Nanobody design against the archaeal SRP19 protein

The target is the signal recognition particle 19 kDa protein (SRP19) from Euryarchaeota, an RNA-binding component of the particle that directs newly made proteins to membranes. The site is a largely helical surface with an adjoining loop, and the binder is a nanobody of 122 residues.

Target sequence: MKTIIWPVYIDSKKSRKEGRKIPKKEAVSSPSLSDISRAARKLNLSPKTENNKSFPGSWYDNSGRVIVERGEISKREILLKISNMIKGTRS

Starting nanobody: QVQLQESGGGLVQPGGSLRLSCSASGSTSSIYTMGWYRQALGKQRELVANINNNGNTNYIDSVKGRFTISRDNAKNMVYLQMNSLKPEDTAVYFCNAIDLGLRPGSPVKDYWGQGTQVTVSS

Residues are numbered sequentially along each chain, not by an antibody numbering scheme. In the starting design, the nanobody's CDR2 meets the target loop at Asn44, its framework rests against the target's Arg41 and Lys42, CDR1 reaches the target's Ile73, and CDR3 lies along the helix bearing the target's Lys81, Asn84 and Met85. All structures and outcomes described here are computed predictions of the interface, and none is measured. Each candidate makes substitutions in the nanobody and is compared with the running best, initially the starting design.

The first candidate is V108A in CDR3, where valine packs against the target's Lys81 and Met85 and forms a backbone hydrogen bond to Asn84. It is predicted to bind worse. Alanine keeps the backbone bond but loses the packing, probably because a lone methyl group cannot reach those side chains. Nearby, the binder's Pro104 loses its backbone bond to the target's Lys81, while Gly105 gains one to Glu77.

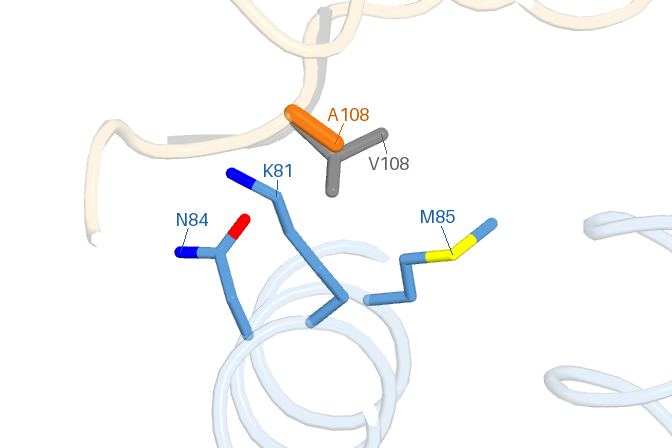
V108A beside the target's Lys81, Asn84 and Met85, with the old side chain in gray, the new one in orange and target residues in blue. Only one of the repeated predictions is pictured each time, with dashes for its possible hydrogen bonds; the text counts only contacts that most of the models share.

T33N/L100D changes two loops. Thr33 in CDR1 only grazes the target's Lys42, Leu43 and Asn44, while Leu100 in CDR3 packs on Lys81 and bonds to it through the backbone. The calculation strongly disfavors the pair and yields no reliable pose. Aspartate might seem a natural partner for lysine, but leucine may be covering the lysine's hydrocarbon stem, where a charge is costly to bury. Neither substitution can be blamed individually.

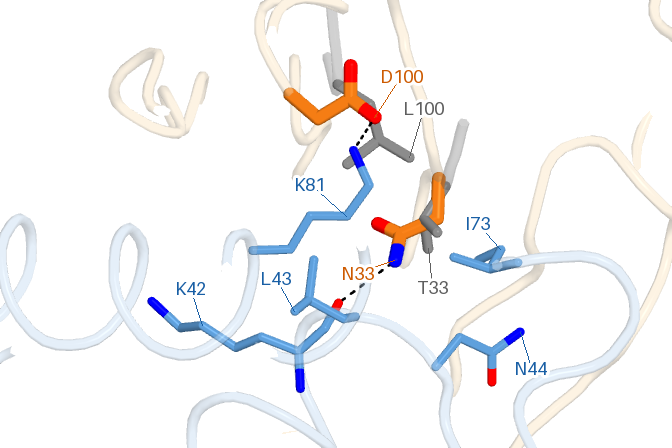
T33N/L100D with the target's Lys42, Leu43, Asn44, Ile73 and Lys81.

T33Y/N56T replaces the same lightly touching Thr33 along with Asn56 in CDR2, whose backbone hydrogen-bonds to the target's Asn44. This candidate ranks far lower, and its placement on the target is uncertain. Tyrosine could be too large for position 33, or the branched threonine could disturb the CDR2 turn; the pair does not distinguish these possibilities.

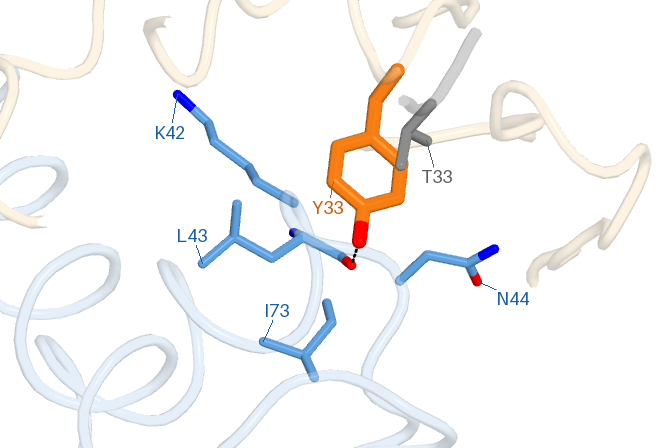
T33Y near the target's Lys42, Leu43, Asn44 and Ile73.

In N50H/V108Q, the valine that packs on the target's Lys81 and Met85 changes together with Asn50 of CDR2. That asparagine hydrogen-bonds to the backbone of the target's Arg41 and Lys42, and both bonds to and packs on Asn44. Predicted binding is much worse, with no dependable model of the complex. A histidine ring may not reproduce the amide's bonding geometry, and glutamine puts a polar group on a nonpolar contact. Either or both could be responsible.

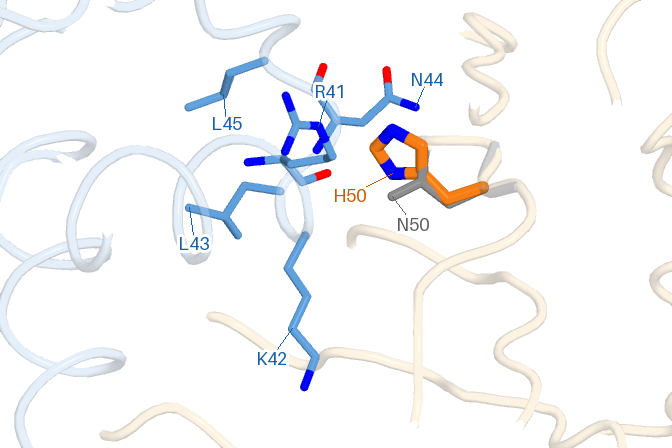
N50H, overlaid on the running best's pose, with target residues Arg41, Lys42, Leu43, Asn44 and Leu45.

N52H alters a single CDR2 residue that packs against the target's Asn44. The substitution is predicted to be deleterious. The pose is too uncertain to assign new contacts, but a plausible reading is that the space beside Asn44 suits a compact amide better than a ring.

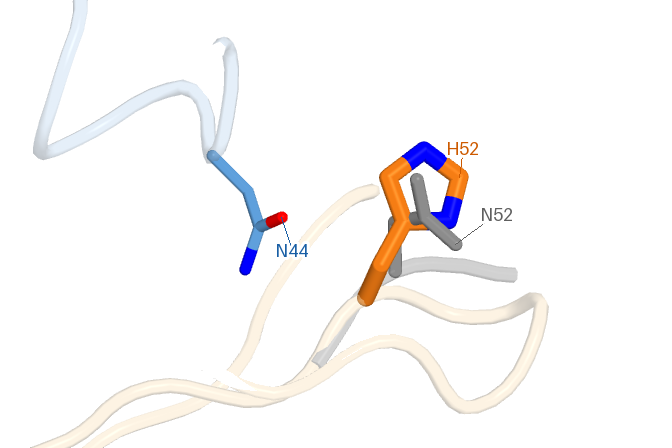
N52H next to the target's Asn44.

L100W puts tryptophan in place of the CDR3 leucine that packs on and backbone-bonds to the target's Lys81. The modelled interaction is about as strong as before, and leucine stays. Tryptophan retains the Lys81 contacts and extends to the target's Leu43, Ile73 and Glu77, while the binder's Asn52 gains a hydrogen bond to Asn44. There is evidently room for a large hydrophobic group, though the contacts do not explain why the extra packing brings no gain.

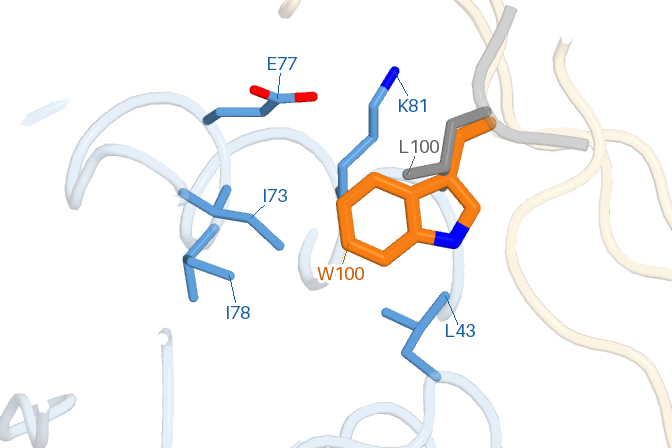
L100W among the target's Leu43, Ile73, Glu77, Ile78 and Lys81.

N56S shortens the CDR2 residue whose backbone bonds to the target's Asn44. It is predicted to be neutral and is not carried forward. Serine makes the same backbone bond, which suggests that the asparagine side chain contributes little here.

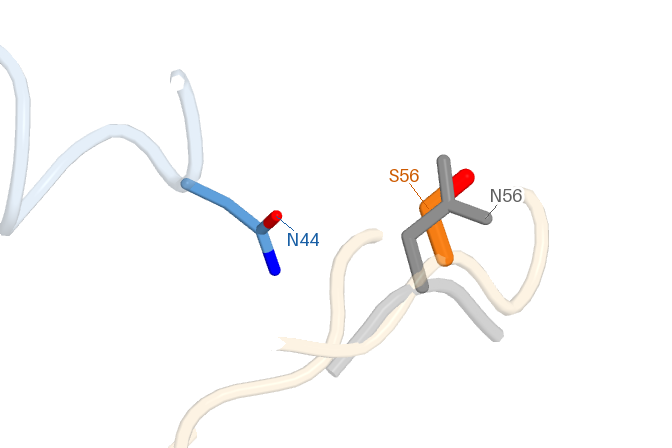
N56S beside the target's Asn44.

V108H returns to the CDR3 valine that packs on the target's Lys81 and Met85 and bonds to Asn84 through its backbone. The modelled interaction gets weaker. Histidine keeps the backbone bond, adds a hydrogen bond and packing with Asn84, and still touches Met85. However, it gives up the packing on Lys81, and the binder's Pro104 loses its bond to that lysine. Alanine shares both losses, so valine's fit against Lys81 probably matters more than an added polar contact.

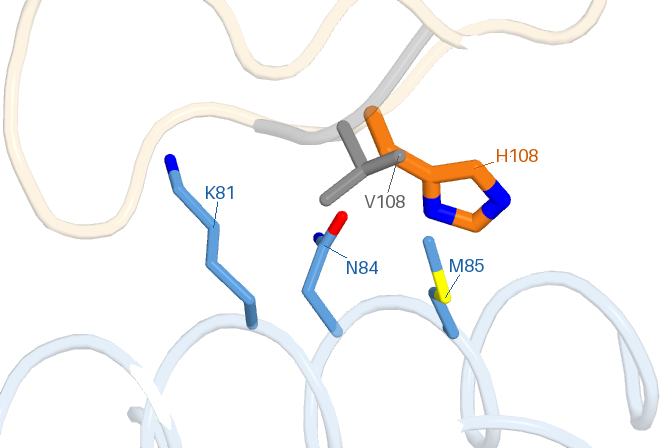
V108H with the target's Lys81, Asn84 and Met85.

Y32M exchanges the CDR1 tyrosine that packs on the target's Ile73 for methionine. This candidate ranks lower. Methionine still packs on Ile73, and the binder's Thr33 gains a hydrogen bond to the backbone of the target's Leu43, but the bond from Pro104 to Lys81 disappears. A flexible chain may support the neighboring loops less well than a rigid ring, although the contacts alone do not settle the cause.

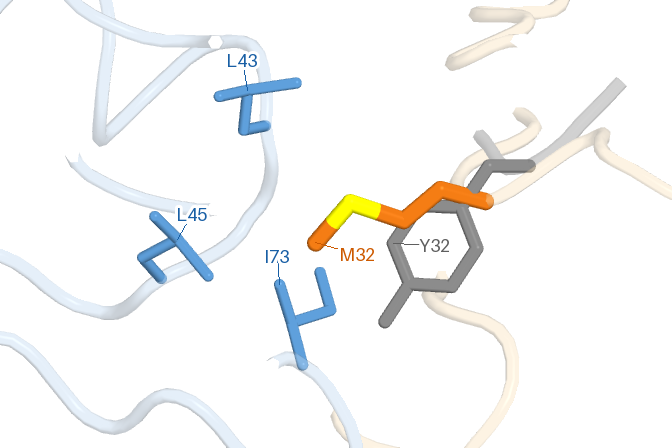
Y32M near the target's Leu43, Leu45 and Ile73.

S106A removes the hydroxyl from a CDR3 residue whose backbone bonds to the target's Lys81. Predicted binding is essentially unchanged, and serine is retained. Alanine preserves the bond, as expected for a main-chain contact. The binder's Pro104 loses its bond to Lys81 and Gly105 gains one to the target's Glu77. The same exchange accompanies V108A, so it is unlikely to explain that candidate's decline by itself.

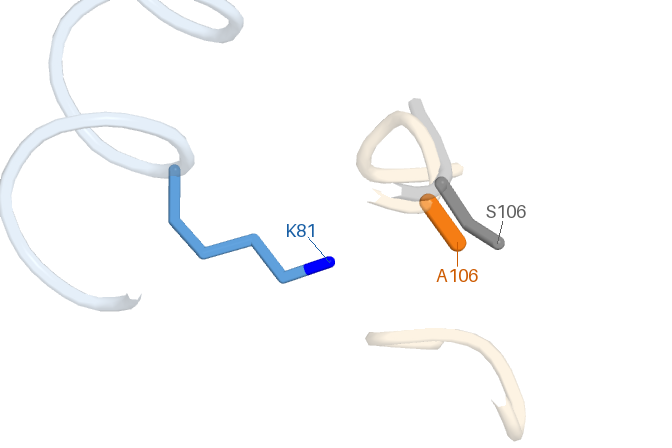
S106A alongside the target's Lys81.

N50D swaps amide for carboxylate at the CDR2 position that bonds to the target's Asn44 and the backbone of Arg41 and Lys42. The substitution is predicted to be highly deleterious, and no trustworthy pose emerges. Aspartate is almost the same shape as asparagine, but its side chain cannot donate hydrogen bonds. It likely faces backbone carbonyl oxygens that need a donor, a mismatch that nearby basic side chains would not repair.

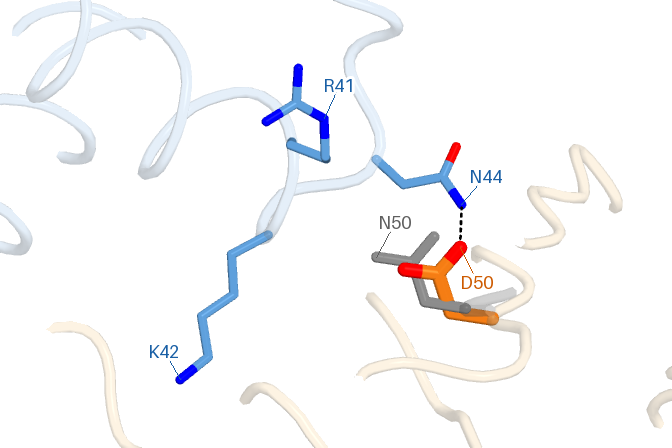
N50D facing the target's Arg41, Lys42 and Asn44.

N58E lengthens and charges a CDR2 residue that makes only glancing contact with the target's Asn44. It is predicted to bind better and becomes the running best. Glutamate packs on the target's Asn44 and Ser46 and hydrogen-bonds to both the backbone and side chain of Ser46. The binder's Asn52 gains a hydrogen bond to Asn44, while Asn50 loses its backbone bond to that residue. The added reach probably lets the carboxylate find donors further along the target loop.

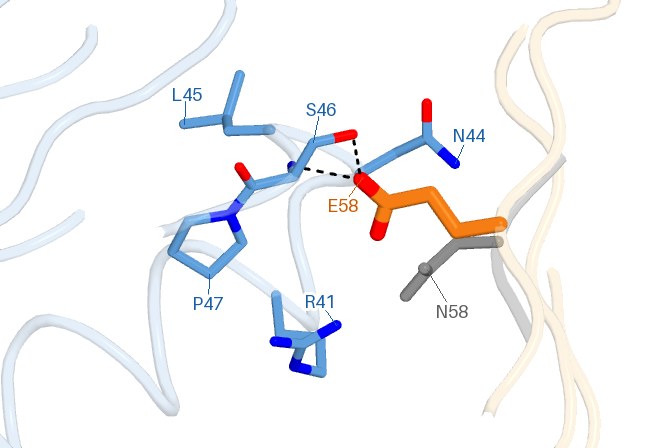
N58E with target residues Arg41, Asn44, Leu45, Ser46 and Pro47.

G105T, made on the design carrying Glu58, adds a side chain to a CDR3 glycine that just brushes the target's Leu80 and Lys81. The calculation favors it, and it joins the running best. Threonine touches the same residues and Glu26, all only lightly, so direct contacts do not account for the gain. Restricting a flexible loop is one possible explanation.

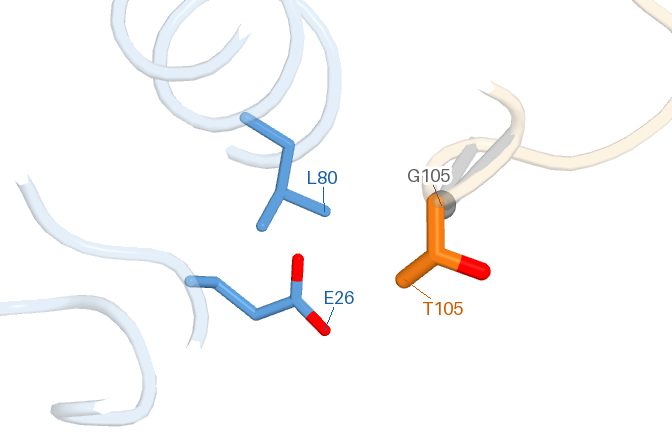
G105T near the target's Glu26 and Leu80.

T33V/N56K changes Thr33, at the edge of contact with the target's Lys42, Leu43 and Asn44, and Asn56, with its backbone bond to Asn44. The modelled interaction gets stronger, and both substitutions are carried forward. Valine packs on the target's Leu43 and Asn44. Lysine keeps the existing bond and adds hydrogen bonds to the Asn44 backbone and to Ser46. Valine offers threonine's shape with a nonpolar surface, and lysine offers a donor with long reach. Both are plausible contributors, but neither is tested alone.

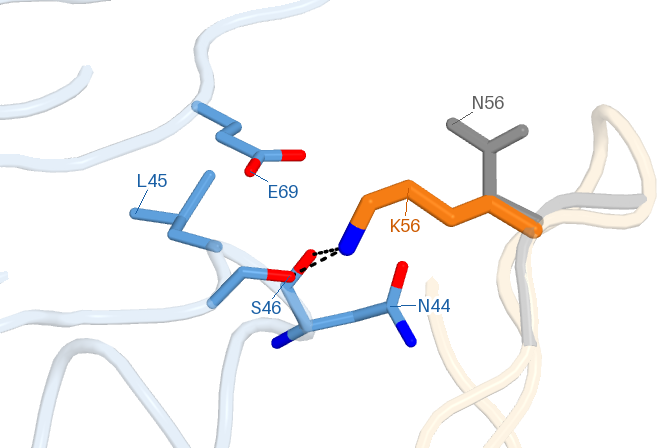
N56K with the target's Asn44, Leu45, Ser46 and Glu69.

I98V trims the CDR3 isoleucine that packs on the target's Lys42. The candidate ranks level with the running best, which keeps isoleucine. Valine still packs on Lys42, and the binder's framework Tyr37 gains a hydrogen bond to it. Either branched hydrophobic residue appears adequate here.

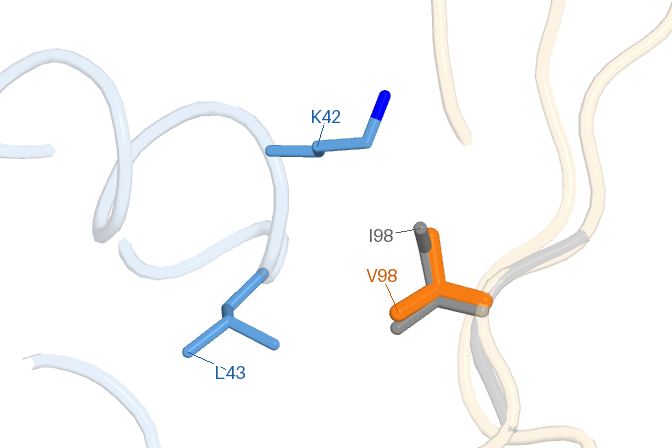
I98V beside the target's Lys42 and Leu43.

N52Y replaces the CDR2 asparagine that now both packs on and hydrogen-bonds to the target's Asn44. It is predicted to bind much worse, and the complex cannot be modelled with confidence. Together with the histidine result, this suggests that rings crowd the position and displace a well-fitted amide.

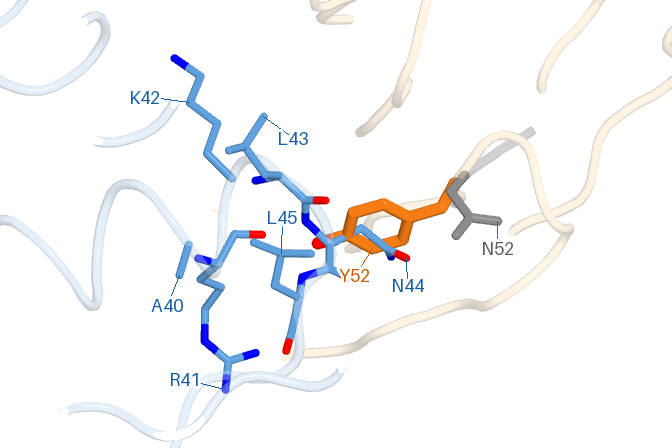
N52Y, overlaid on the running best's pose, with target residues Ala40, Arg41, Lys42, Leu43, Asn44 and Leu45.

D110E extends the CDR3 aspartate that forms a salt bridge with the target's Lys42. The predicted effect is neutral, so aspartate remains. Glutamate keeps the salt bridge and packs on Lys42, while the binder's Ile98 loses its packing there. The flexible lysine seems able to pair with either acid.

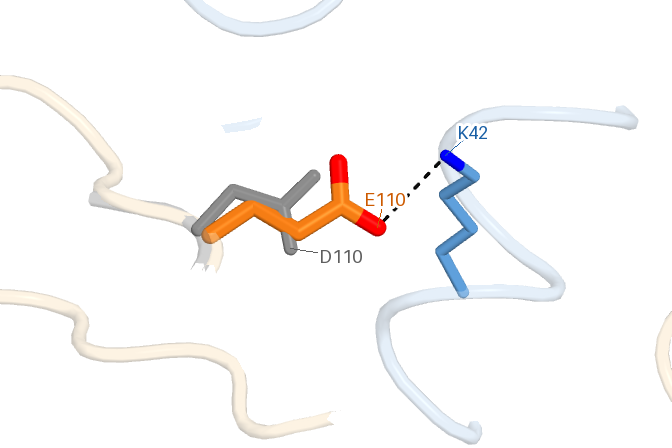
D110E with the target's Lys42.

The best design overall carries T33V/N56K/N58E/G105T. It ranks far higher than the starting design, and its interface is predicted with confidence.

Final nanobody: QVQLQESGGGLVQPGGSLRLSCSASGSTSSIYVMGWYRQALGKQRELVANINNNGKTEYIDSVKGRFTISRDNAKNMVYLQMNSLKPEDTAVYFCNAIDLGLRPTSPVKDYWGQGTQVTVSS

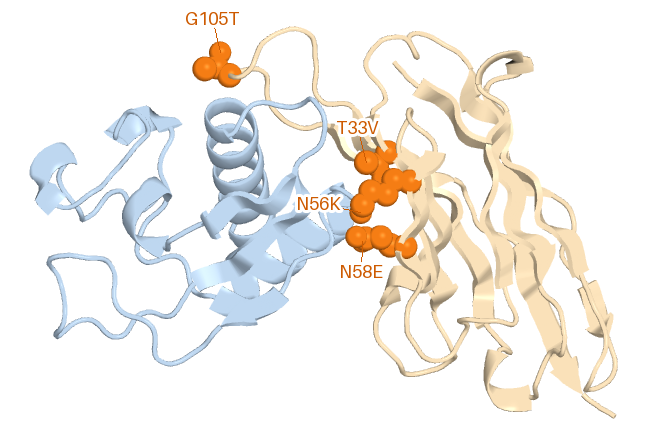
The whole final complex, with the target in pale blue, the binder in pale orange and the side chains that differ from the start as orange spheres.

The predictions favor a binder that closely matches the target's Arg41 to Ser46 segment. Compact amides at binder positions 50 and 52 hold the target's Asn44, with Asn50 also bonding to the Arg41 backbone. Glu58 reaches the target's Ser46, and Val33 and Lys56, favored as a pair, add nonpolar packing on Leu43 and hydrogen bonds to the loop. The target's Lys42 is met by the binder's Tyr37, isoleucine or valine at 98, and either acid at 110, while framework Leu47 packs on Arg41.

On the other side of the site, the calculations favor Tyr32 against the target's Ile73, Val108 against Lys81 and Met85, and threonine over glycine at 105. Binder position 100 accepts leucine or tryptophan, and 106 accepts serine or alanine, with the CDR3 backbone supplying the hydrogen bonds to Lys81. The predictions argue against aspartate at 50, rings at 52, methionine at 32, and alanine or histidine at 108. Asparagine or tyrosine at 33, histidine at 50, threonine at 56, aspartate at 100 and glutamine at 108 also warrant caution, although each is seen only within a strongly disfavored pair.